# Fitting a minibinder to MJ1564

How can a small helical protein grip a surface where nonpolar patches lie among lysines, acids and amides? Covering a hydrophobic side chain is generally favorable, but covering a polar one costs it water, which a new partner must replace. That is the problem posed by this site on the UPF0201 protein MJ1564 from Methanococcales.

Target sequence: MEVIIKAKVKPTEDKYKVKKAILNIFPKAKLTFIEKDNEFGEWEGKTKSVEKLKELLRSQSILDAARMVLEKGMTENATKFYLNKQAAYVGAVNFDIDTHGGIFVKILADENEDIMKIIKDIAPRTKGGVIINEDELEEEEEKEDSEEIKEGHKEENNLKIKVIDNSSGD

Starting binder, 68 residues: MSLIERLLEVLREAKSEGKSPEEIFKVFVEFVEENASDDEGPILFMAFEKFMGKEKVQKVLDTFMLGN

Co-folded model of the target and the binder:
């Protein structure tokens, strides 16, 4: 897994405050400042660690919101999203829909990694504010569906209700 | 006095002085710069959100510049 980070520095902004905003969320990032002839600049960098991001999502109780953002930005082997620079400067995560001045983040899965497993690790789903084991629930649903088919009886089956009932906790 | 209580006291004083939401956010940022360790940002930001209300915080976050 590799994390690619980019953040533009507006003419009215302090480039080192923007750097600090990035490092507050990705403290192990190696950042290089790229100057532009038009007085703009951009911090660019990479890291392999999302541990601080994971910690912050839990501390702020925003795992479900983060999960939605990560899934929305998902491609075959990556996810992309923006973080608010101002919140990051004070050490907090806030997802930024506006692309004009946010911190761009791209998380790339390696060839032997599954991007969806990476997303589930960063932002697991919760029920009543408690992290649930999605892999275990999915395995139970698959086994129960298989057993229902093998029995050859028509039954009222509440097994899919267990998975669906997680949404009722919203 | 806890760090959150100290923050709220500073924010209440700024509000009582008639400061705008942007000025109050600057006070908040300065408080974090001077008083918070690396691990304390999230809880201080949540306290700030409760103090200001999420709508006002989002408006400030959209317009505030990380300048001097």
């Amino acid at each position: 897994m590799e994390v690619i980070i980019k953040a533009k520095v507006k003419p009215t902004e302090d480039k080192y405050k923007v750097k600090k905003a990035i490092l507050n969320i990705f403290p192990k990032a190696k950042l290089t400042f790229i100057e532009k002839d038009n007085e703009f600049g951009e911090w660019e960098g990479k890291t392999k660690s999302v541990e601080k991001l994971k910690e912050l999502l839990r501390s702020q109780s925003i795992l479900d919101a983060a999960r939605m953002v990560l899934e929305k930005g998902m491609t075959e082997n990556a996810t992309k999203f923006y973080l608010n620079k101002q919140a990051a400067y004070v050490g907090a995560v806030n997802f930024d829909i506006d692309t004009h001045g946010g911190i761009f983040v791209k998380i790339l899965a390696d060839e032997n990694e599954d991007i969806m497993k990476i997303i589930k690790d960063i932002a697991p789903r919760t029920k009543g504010g408690v992290i649930i084991n999605e892999d275990e629930l999915e395995e139970e649903e698959e086994k129960e569906d298989s057993e229902e088919i093998k029995e050859g009886h028509k039954e009222e089956n509440n097994l899919k209700i267990k998975v669906i009932d997680n949404s009722s906790g919203d | 006095m806890s760090l959150i209580e100290r923050l709220l006291e500073v924010l209440r004083e700024a509000k009582s002085e008639g400061k705008s939401p942007e000025e109050i956010f600057k006070v908040f940022v300065e408080f974090v710069e001077e008083n918070a360790s690396d691990d304390e940002g999230p809880i201080l930001f949540m306290a700030f959100e409760k103090f200001m209300g999420k709508e006002k915080v989002q408006k400030v976050l959209d317009t505030f510049m990380l300048g001097n």

All structures and outcomes here are computed, and none is measured. Each step edits the template, meaning the best design so far, and is compared with it. Edits come in pairs, so their individual effects are uncertain.

## Step 1: E33A and L66I

Q: What happens with E33A in helix 2 and L66I in the C-terminal tail?

A: The design is predicted to bind far worse. Glu33 forms a salt bridge with target Lys17 and hydrogen-bonds to target Tyr89, and alanine can do neither. Ile66 keeps most of leucine's contacts but also loses Tyr89. Leaving that ring unpartnered may be costly. The template stays.

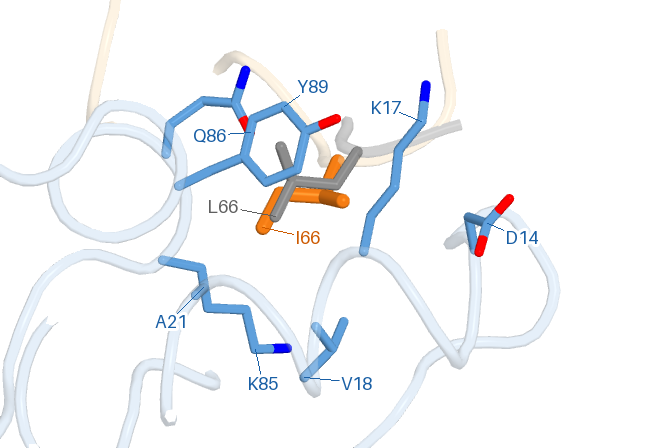
L66I near target Asp14, Lys17, Gln86 and Tyr89, with the old side chain gray, the new one orange and target residues blue. Dashes in these pictures mark polar contacts in a single prediction; the text follows the consensus of the predictions, so the two can differ.

## Step 2: P42L and L66Q

Q: How do P42L in helix 3 and L66Q in the tail fare?

A: Predicted binding is about unchanged, and the template stays. Leu42 trades target Leu56 and Ser59 for Ala92, while polar Gln66 abandons leucine's site. The binder repositions, and its Asp38 pairs with target Lys20, so new contacts may offset the old.

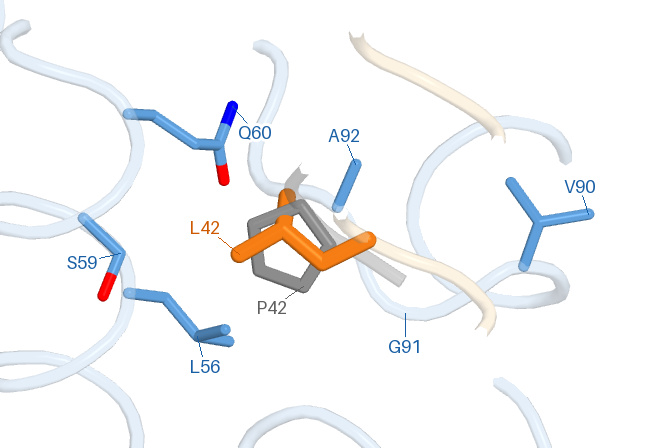
P42L beside target Leu56, Ser59, Gln60 and Ala92.

## Step 3: F25Y and M46S

Q: What follows from F25Y in helix 2 and M46S in helix 3?

A: The modelled interaction gets weaker, so neither is kept. Tyr25 still rests against target Gln86 and adds a hydrogen bond to its backbone, but short Ser46 loses methionine's contact with target Gln60. An added hydrogen bond need not repay lost packing.

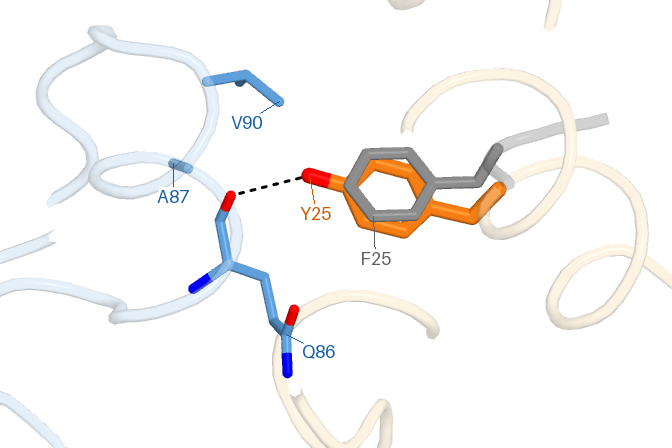
F25Y near target Gln86, Ala87 and Val90.

## Step 4: F45I and M46N

Q: What do F45I and M46N, neighbors in helix 3, do?

A: They are predicted to weaken binding. Phe45 spans target Ala87 and Ala92, whereas isoleucine reaches only Ala92, and Asn46 loses target Gln60. Alanines offer little surface, so a large partner probably covers them best. The template stays.

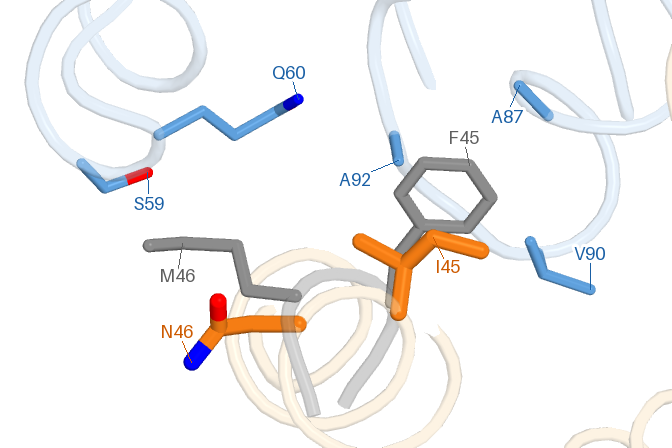
F45I and M46N near target Gln60, Ala87 and Ala92.

## Step 5: F45M and L66R

Q: How does the binder respond to F45M in helix 3 and L66R in the tail?

A: It suffers a large predicted loss, and both are dropped. Met45 also misses target Ala87. Arg66 makes no lasting contact, plausibly because its charge is unwelcome where leucine lies against target Lys17 and Lys85. The binder settles into a different position.

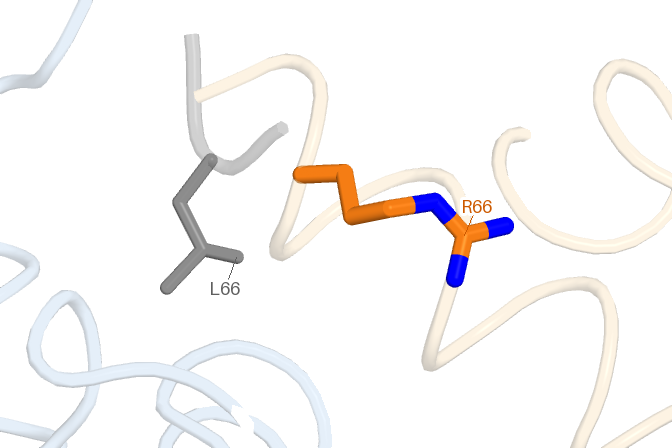
L66R, with the old binder laid onto the new pose and no target residue close enough to draw.

## Step 6: D39R and Q58R

Q: What comes of D39R, in the loop before helix 3, and Q58R in helix 4?

A: The modelled interaction holds roughly level. Asp39 pairs with target Lys52 but sits near target Glu55, so arginine removes an attraction and a repulsion together, which may cancel. Position 58 is marginal before and after. The template stays.

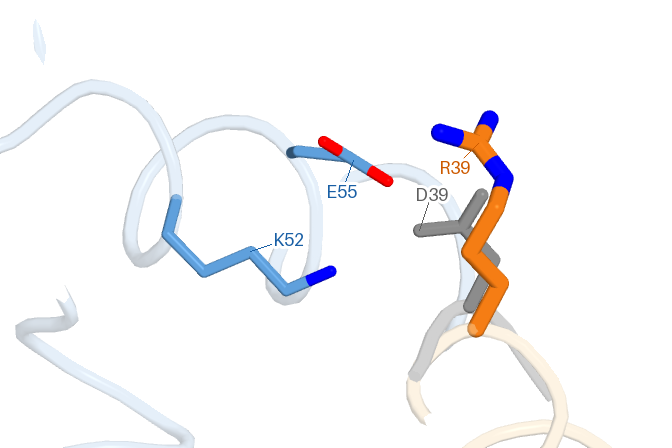
D39R near target Lys52 and Glu55.

## Step 7: D62N and M65E

Q: What is the effect of D62N in helix 4 and M65E in the tail?

A: The pair is predicted to bind better and becomes the template. Met65 merely leans on target Lys10, while glutamate forms a salt bridge with it and hydrogen-bonds to target Thr12. Asn62 now contacts target Asp98, an approach that aspartate's negative charge would discourage. Either improved charge match could contribute.

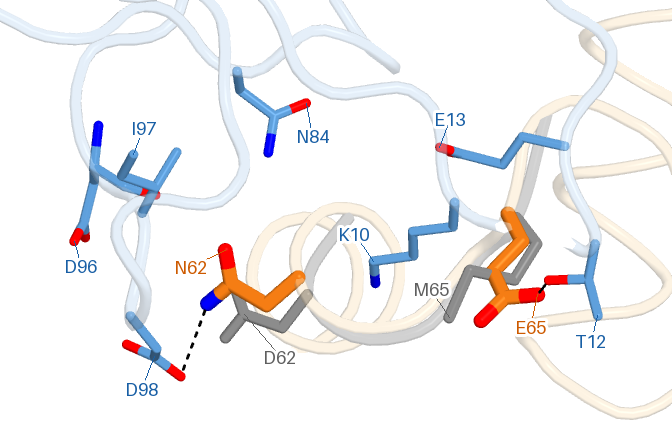
M65E and D62N near target Lys10, Thr12 and Asp98.

## Step 8: E33V and L66T

Q: How do E33V in helix 2 and L66T in the tail compare with the template?

A: They underperform in silico and are discarded. Val33 still touches target Tyr89 but cannot hydrogen-bond to it or pair with target Lys17. Smaller, more polar Thr66 loses leucine's packing and its backbone bonds to target Glu13 and Asp14, suggesting that the side chain helps position the backbone.

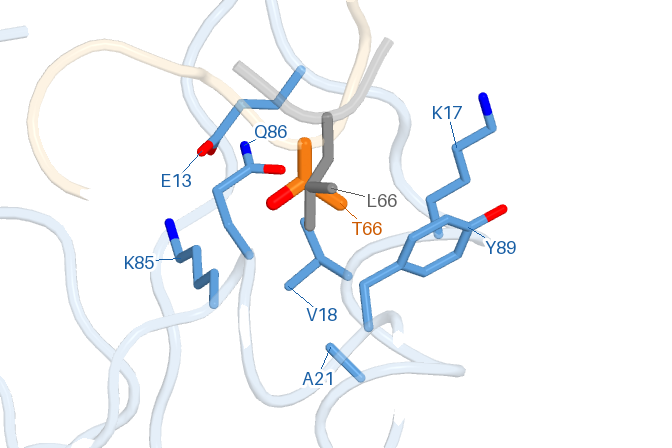
L66T near target Glu13, Lys17, Gln86 and Tyr89.

## Step 9: F45V and L61A

Q: What happens with F45V in helix 3 and L61A in helix 4?

A: The design is predicted to bind far worse. Leu61 nestles among target Asn84, Gln86, Ala87 and Asn94, where alanine makes only a backbone hydrogen bond to Gln86. Val45 loses Ala87 too, so the shorter side chains probably leave a gap. The template stays.

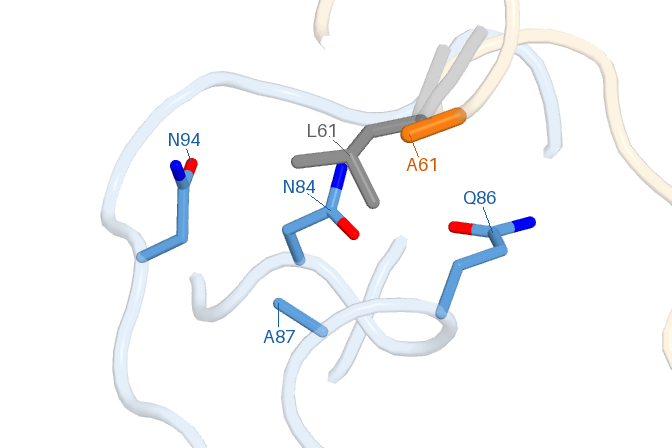
L61A among target Asn84, Gln86, Ala87 and Asn94.

## Step 10: F25I and E65Y

Q: Where do F25I in helix 2 and E65Y in the tail lead?

A: The modelled interaction gets much weaker, and neither is retained. Ile25 loses the contact that phenylalanine's ring makes with target Gln86. Uncharged Tyr65 gives up target Lys10 and Thr12 and lies against His100 instead, apparently too little compensation.

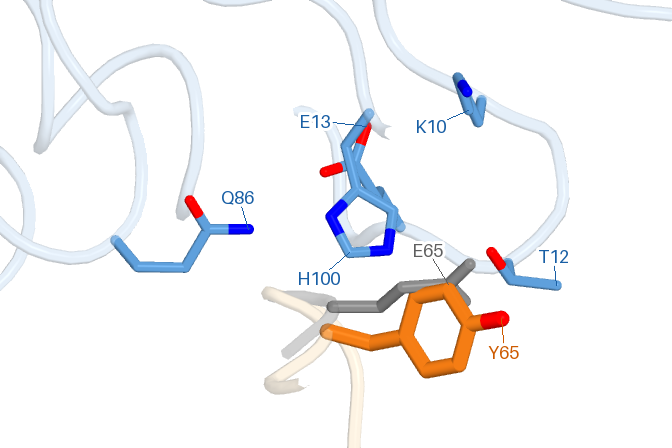
E65Y near target Lys10, Thr12 and His100.

## Step 11: L61R and L66A

Q: What do L61R in helix 4 and L66A in the tail bring?

A: They bring a large predicted loss. Arg61 only grazes target Gln86, Ala66 only brushes target Thr12, and the binder moves. With one leucine replaced by a charged group and the other cut short, their snug hydrophobic fit is gone. The template stays.

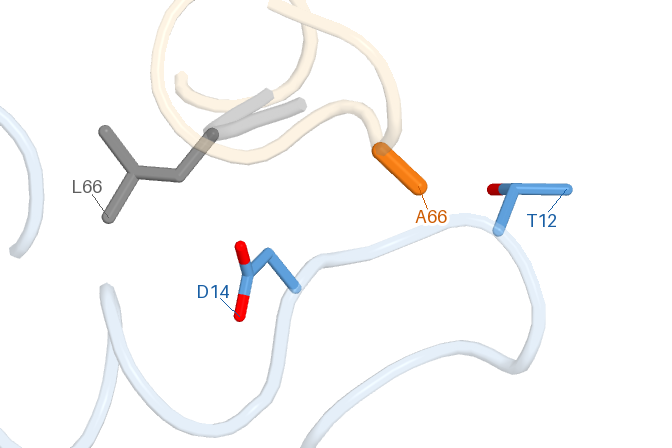
L66A near target Thr12 and Asp14, with the old binder laid onto the new pose.

## Step 12: D39S and G67V

Q: How do D39S, before helix 3, and G67V in the tail fare?

A: They are predicted to weaken binding and are dropped. Ser39 loses the salt bridge to target Lys52, while Val67 makes a backbone hydrogen bond to target Lys17. Since step 6 tolerates losing that bridge, branched valine may be restricting the tail, though the contacts do not settle this.

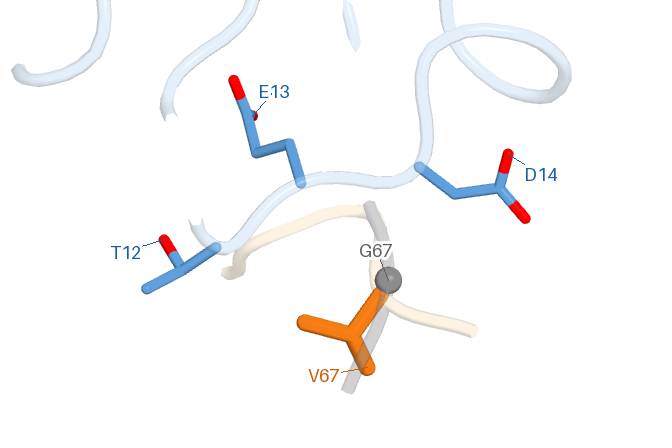
G67V near target Thr12, Glu13 and Asp14.

## Step 13: N62R and E65H

Q: What results from N62R in helix 4 and E65H in the tail?

A: Predicted binding hardly moves, so the template stays. His65 keeps the hydrogen bond to target Thr12 but loses the salt bridge to Lys10, while Arg62 forms one with target Asp96. One ion pair may stand in for another.

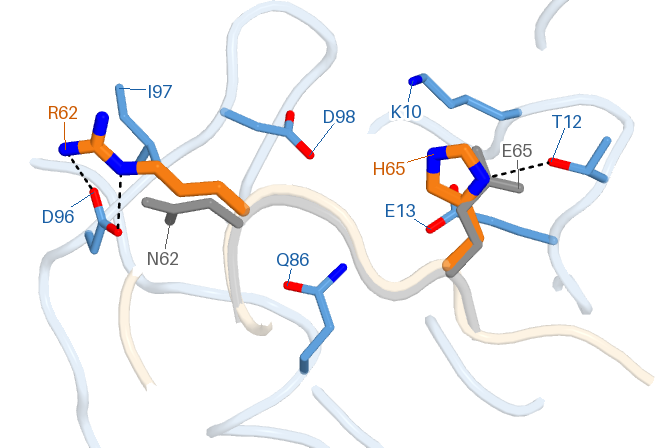
E65H and N62R near target Lys10, Thr12, Asp96 and Asp98.

## Step 14: V29M and L66Q

Q: What happens when V29M in helix 2 accompanies L66Q in the tail?

A: The pair underperforms badly in silico and is discarded. Met29 keeps valine's partners, target Tyr89 and Val90, but Gln66 loses leucine's packing and backbone bonds. L66Q also appears in the neutral step 2, so its cost may depend on the surrounding design.

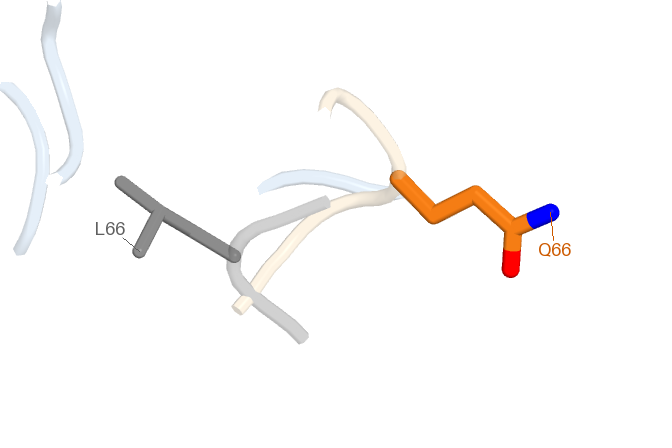
L66Q, with the old binder laid onto the new pose and no target residue near enough to show.

## Step 15: Q58E and L66F

Q: How does the design fare with Q58E in helix 4 and L66F in the tail?

A: It is predicted to bind much worse. In this template Gln58 hydrogen-bonds to target Asn94 and the backbone of Asp96, whereas glutamate puts a negative charge beside that aspartate. Phe66 preserves leucine's packing partners but loses the backbone bonds to target Glu13 and Asp14, perhaps through its bulk. The template stays.

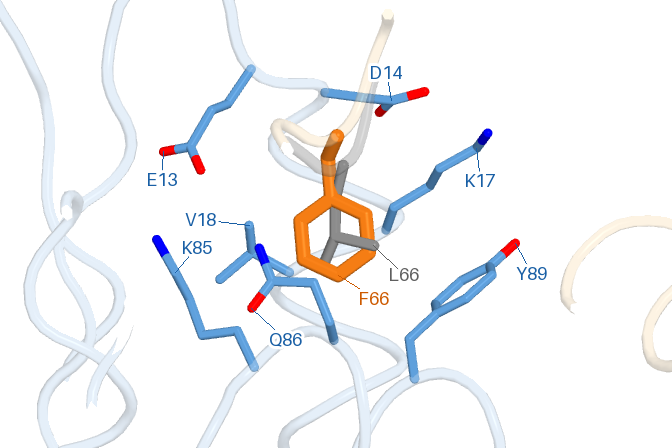
L66F near target Glu13, Asp14, Lys17 and Tyr89.

## Step 16: Q58N and F64Y

Q: What do Q58N in helix 4 and F64Y in the tail do?

A: They leave the modelled interaction much the same and are not adopted. Asn58, still a neutral amide, hydrogen-bonds to target Asp96, though no longer to Asn94. Tyr64 keeps phenylalanine's packing and backbone bond with target Gln86. Similar chemistry seems to serve similarly.

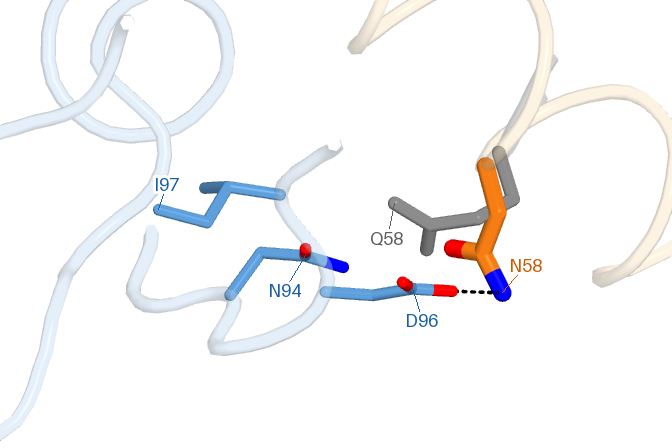
Q58N near target Asn94, Asp96 and Ile97.

## Step 17: P42A and G67S

Q: What follows from P42A in helix 3 and G67S in the tail?

A: A predicted gain follows, and this design becomes the template. Ala42 keeps only target Gln60 of proline's partners. Ser67 makes a backbone hydrogen bond to target Lys17, and binder Asn68 settles against target Asp14. The tail may sit better, but Val67 makes that Lys17 bond too, so the contacts explain the gain only partly.

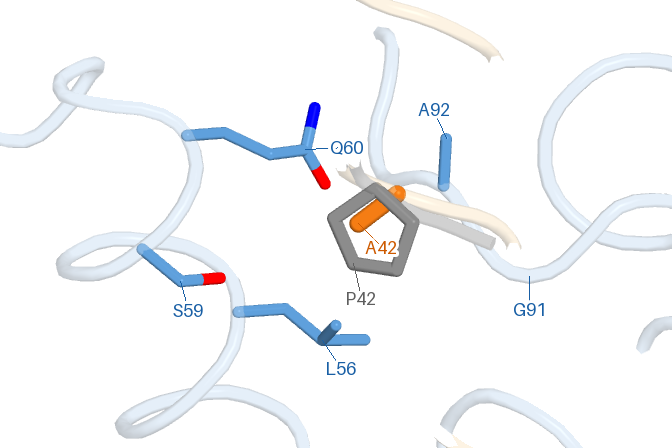
P42A near target Leu56, Ser59 and Gln60.

## Step 18: V29G and A42F

Q: What comes of V29G in helix 2 and A42F in helix 3?

A: The modelled interaction becomes far weaker, and the template stays. Phe42 regains target Leu56 and Ser59, but Gly29 loses target Tyr89 and Val90. Glycine offers no side chain to cover that hydrophobic patch and may also loosen the helix.

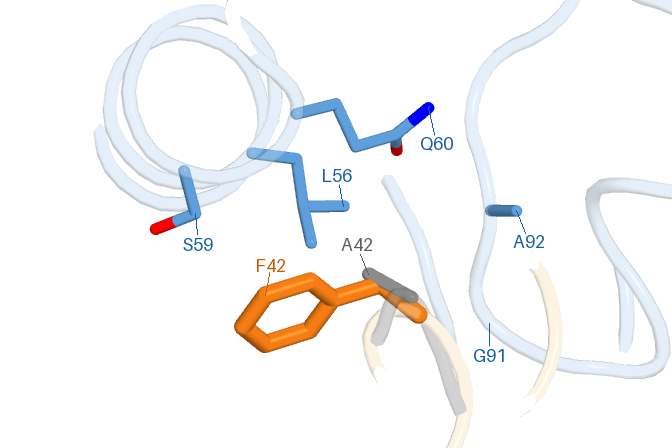
A42F near target Leu56, Ser59 and Gln60.

## What this target wants

The best design comes from step 17 and carries P42A, D62N, M65E and G67S. It is predicted to bind far better than the start, with a confidently modelled interface.

Final binder: MSLIERLLEVLREAKSEGKSPEEIFKVFVEFVEENASDDEGAILFMAFEKFMGKEKVQKVLNTFELSN

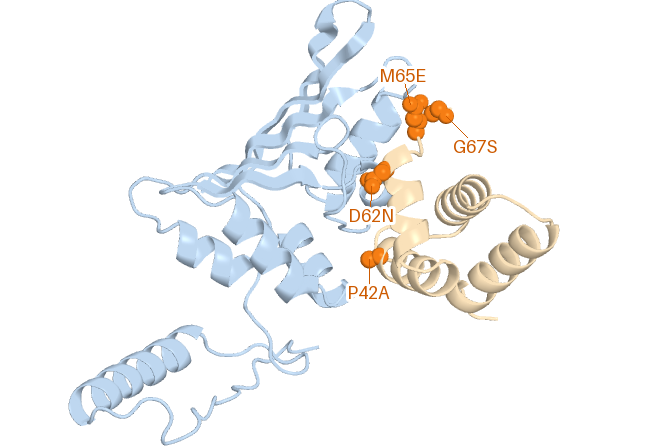
The final complex, with the target pale blue, the binder pale orange and side chains that differ from the start as orange spheres.

The predictions favor hydrophobic cover over the target stretch from Asn84 to Ala92. Binder Phe25 and Phe64 lie against Gln86, while Phe28, Val29 and Val32 cover Val90. Large Phe45 spans Ala87 and Ala92, and Leu61 fills the space between Asn84 and Asn94. Leucine suits position 66, combining packing against target Lys17 and Tyr89 with a backbone bond to Asp14. Nearby, Glu33 supplies an acid for those same lysine and tyrosine side chains.

At the rim, the models favor long Met46 and small Ala42 beside target Gln60, neutral amides at binder positions 58 and 62 near the target's aspartates, and serine at 67. Position 65 appears to want a hydrogen-bonding partner for target Thr12, the contact Glu65 retains in the final model.

The predictions argue against shrinking positions 29, 45, 46 or 61, removing the acid at 33, placing an acid beside target Asp96, or replacing either Leu61 or Leu66 with arginine. Because the edits are paired, each of these preferences remains an inference.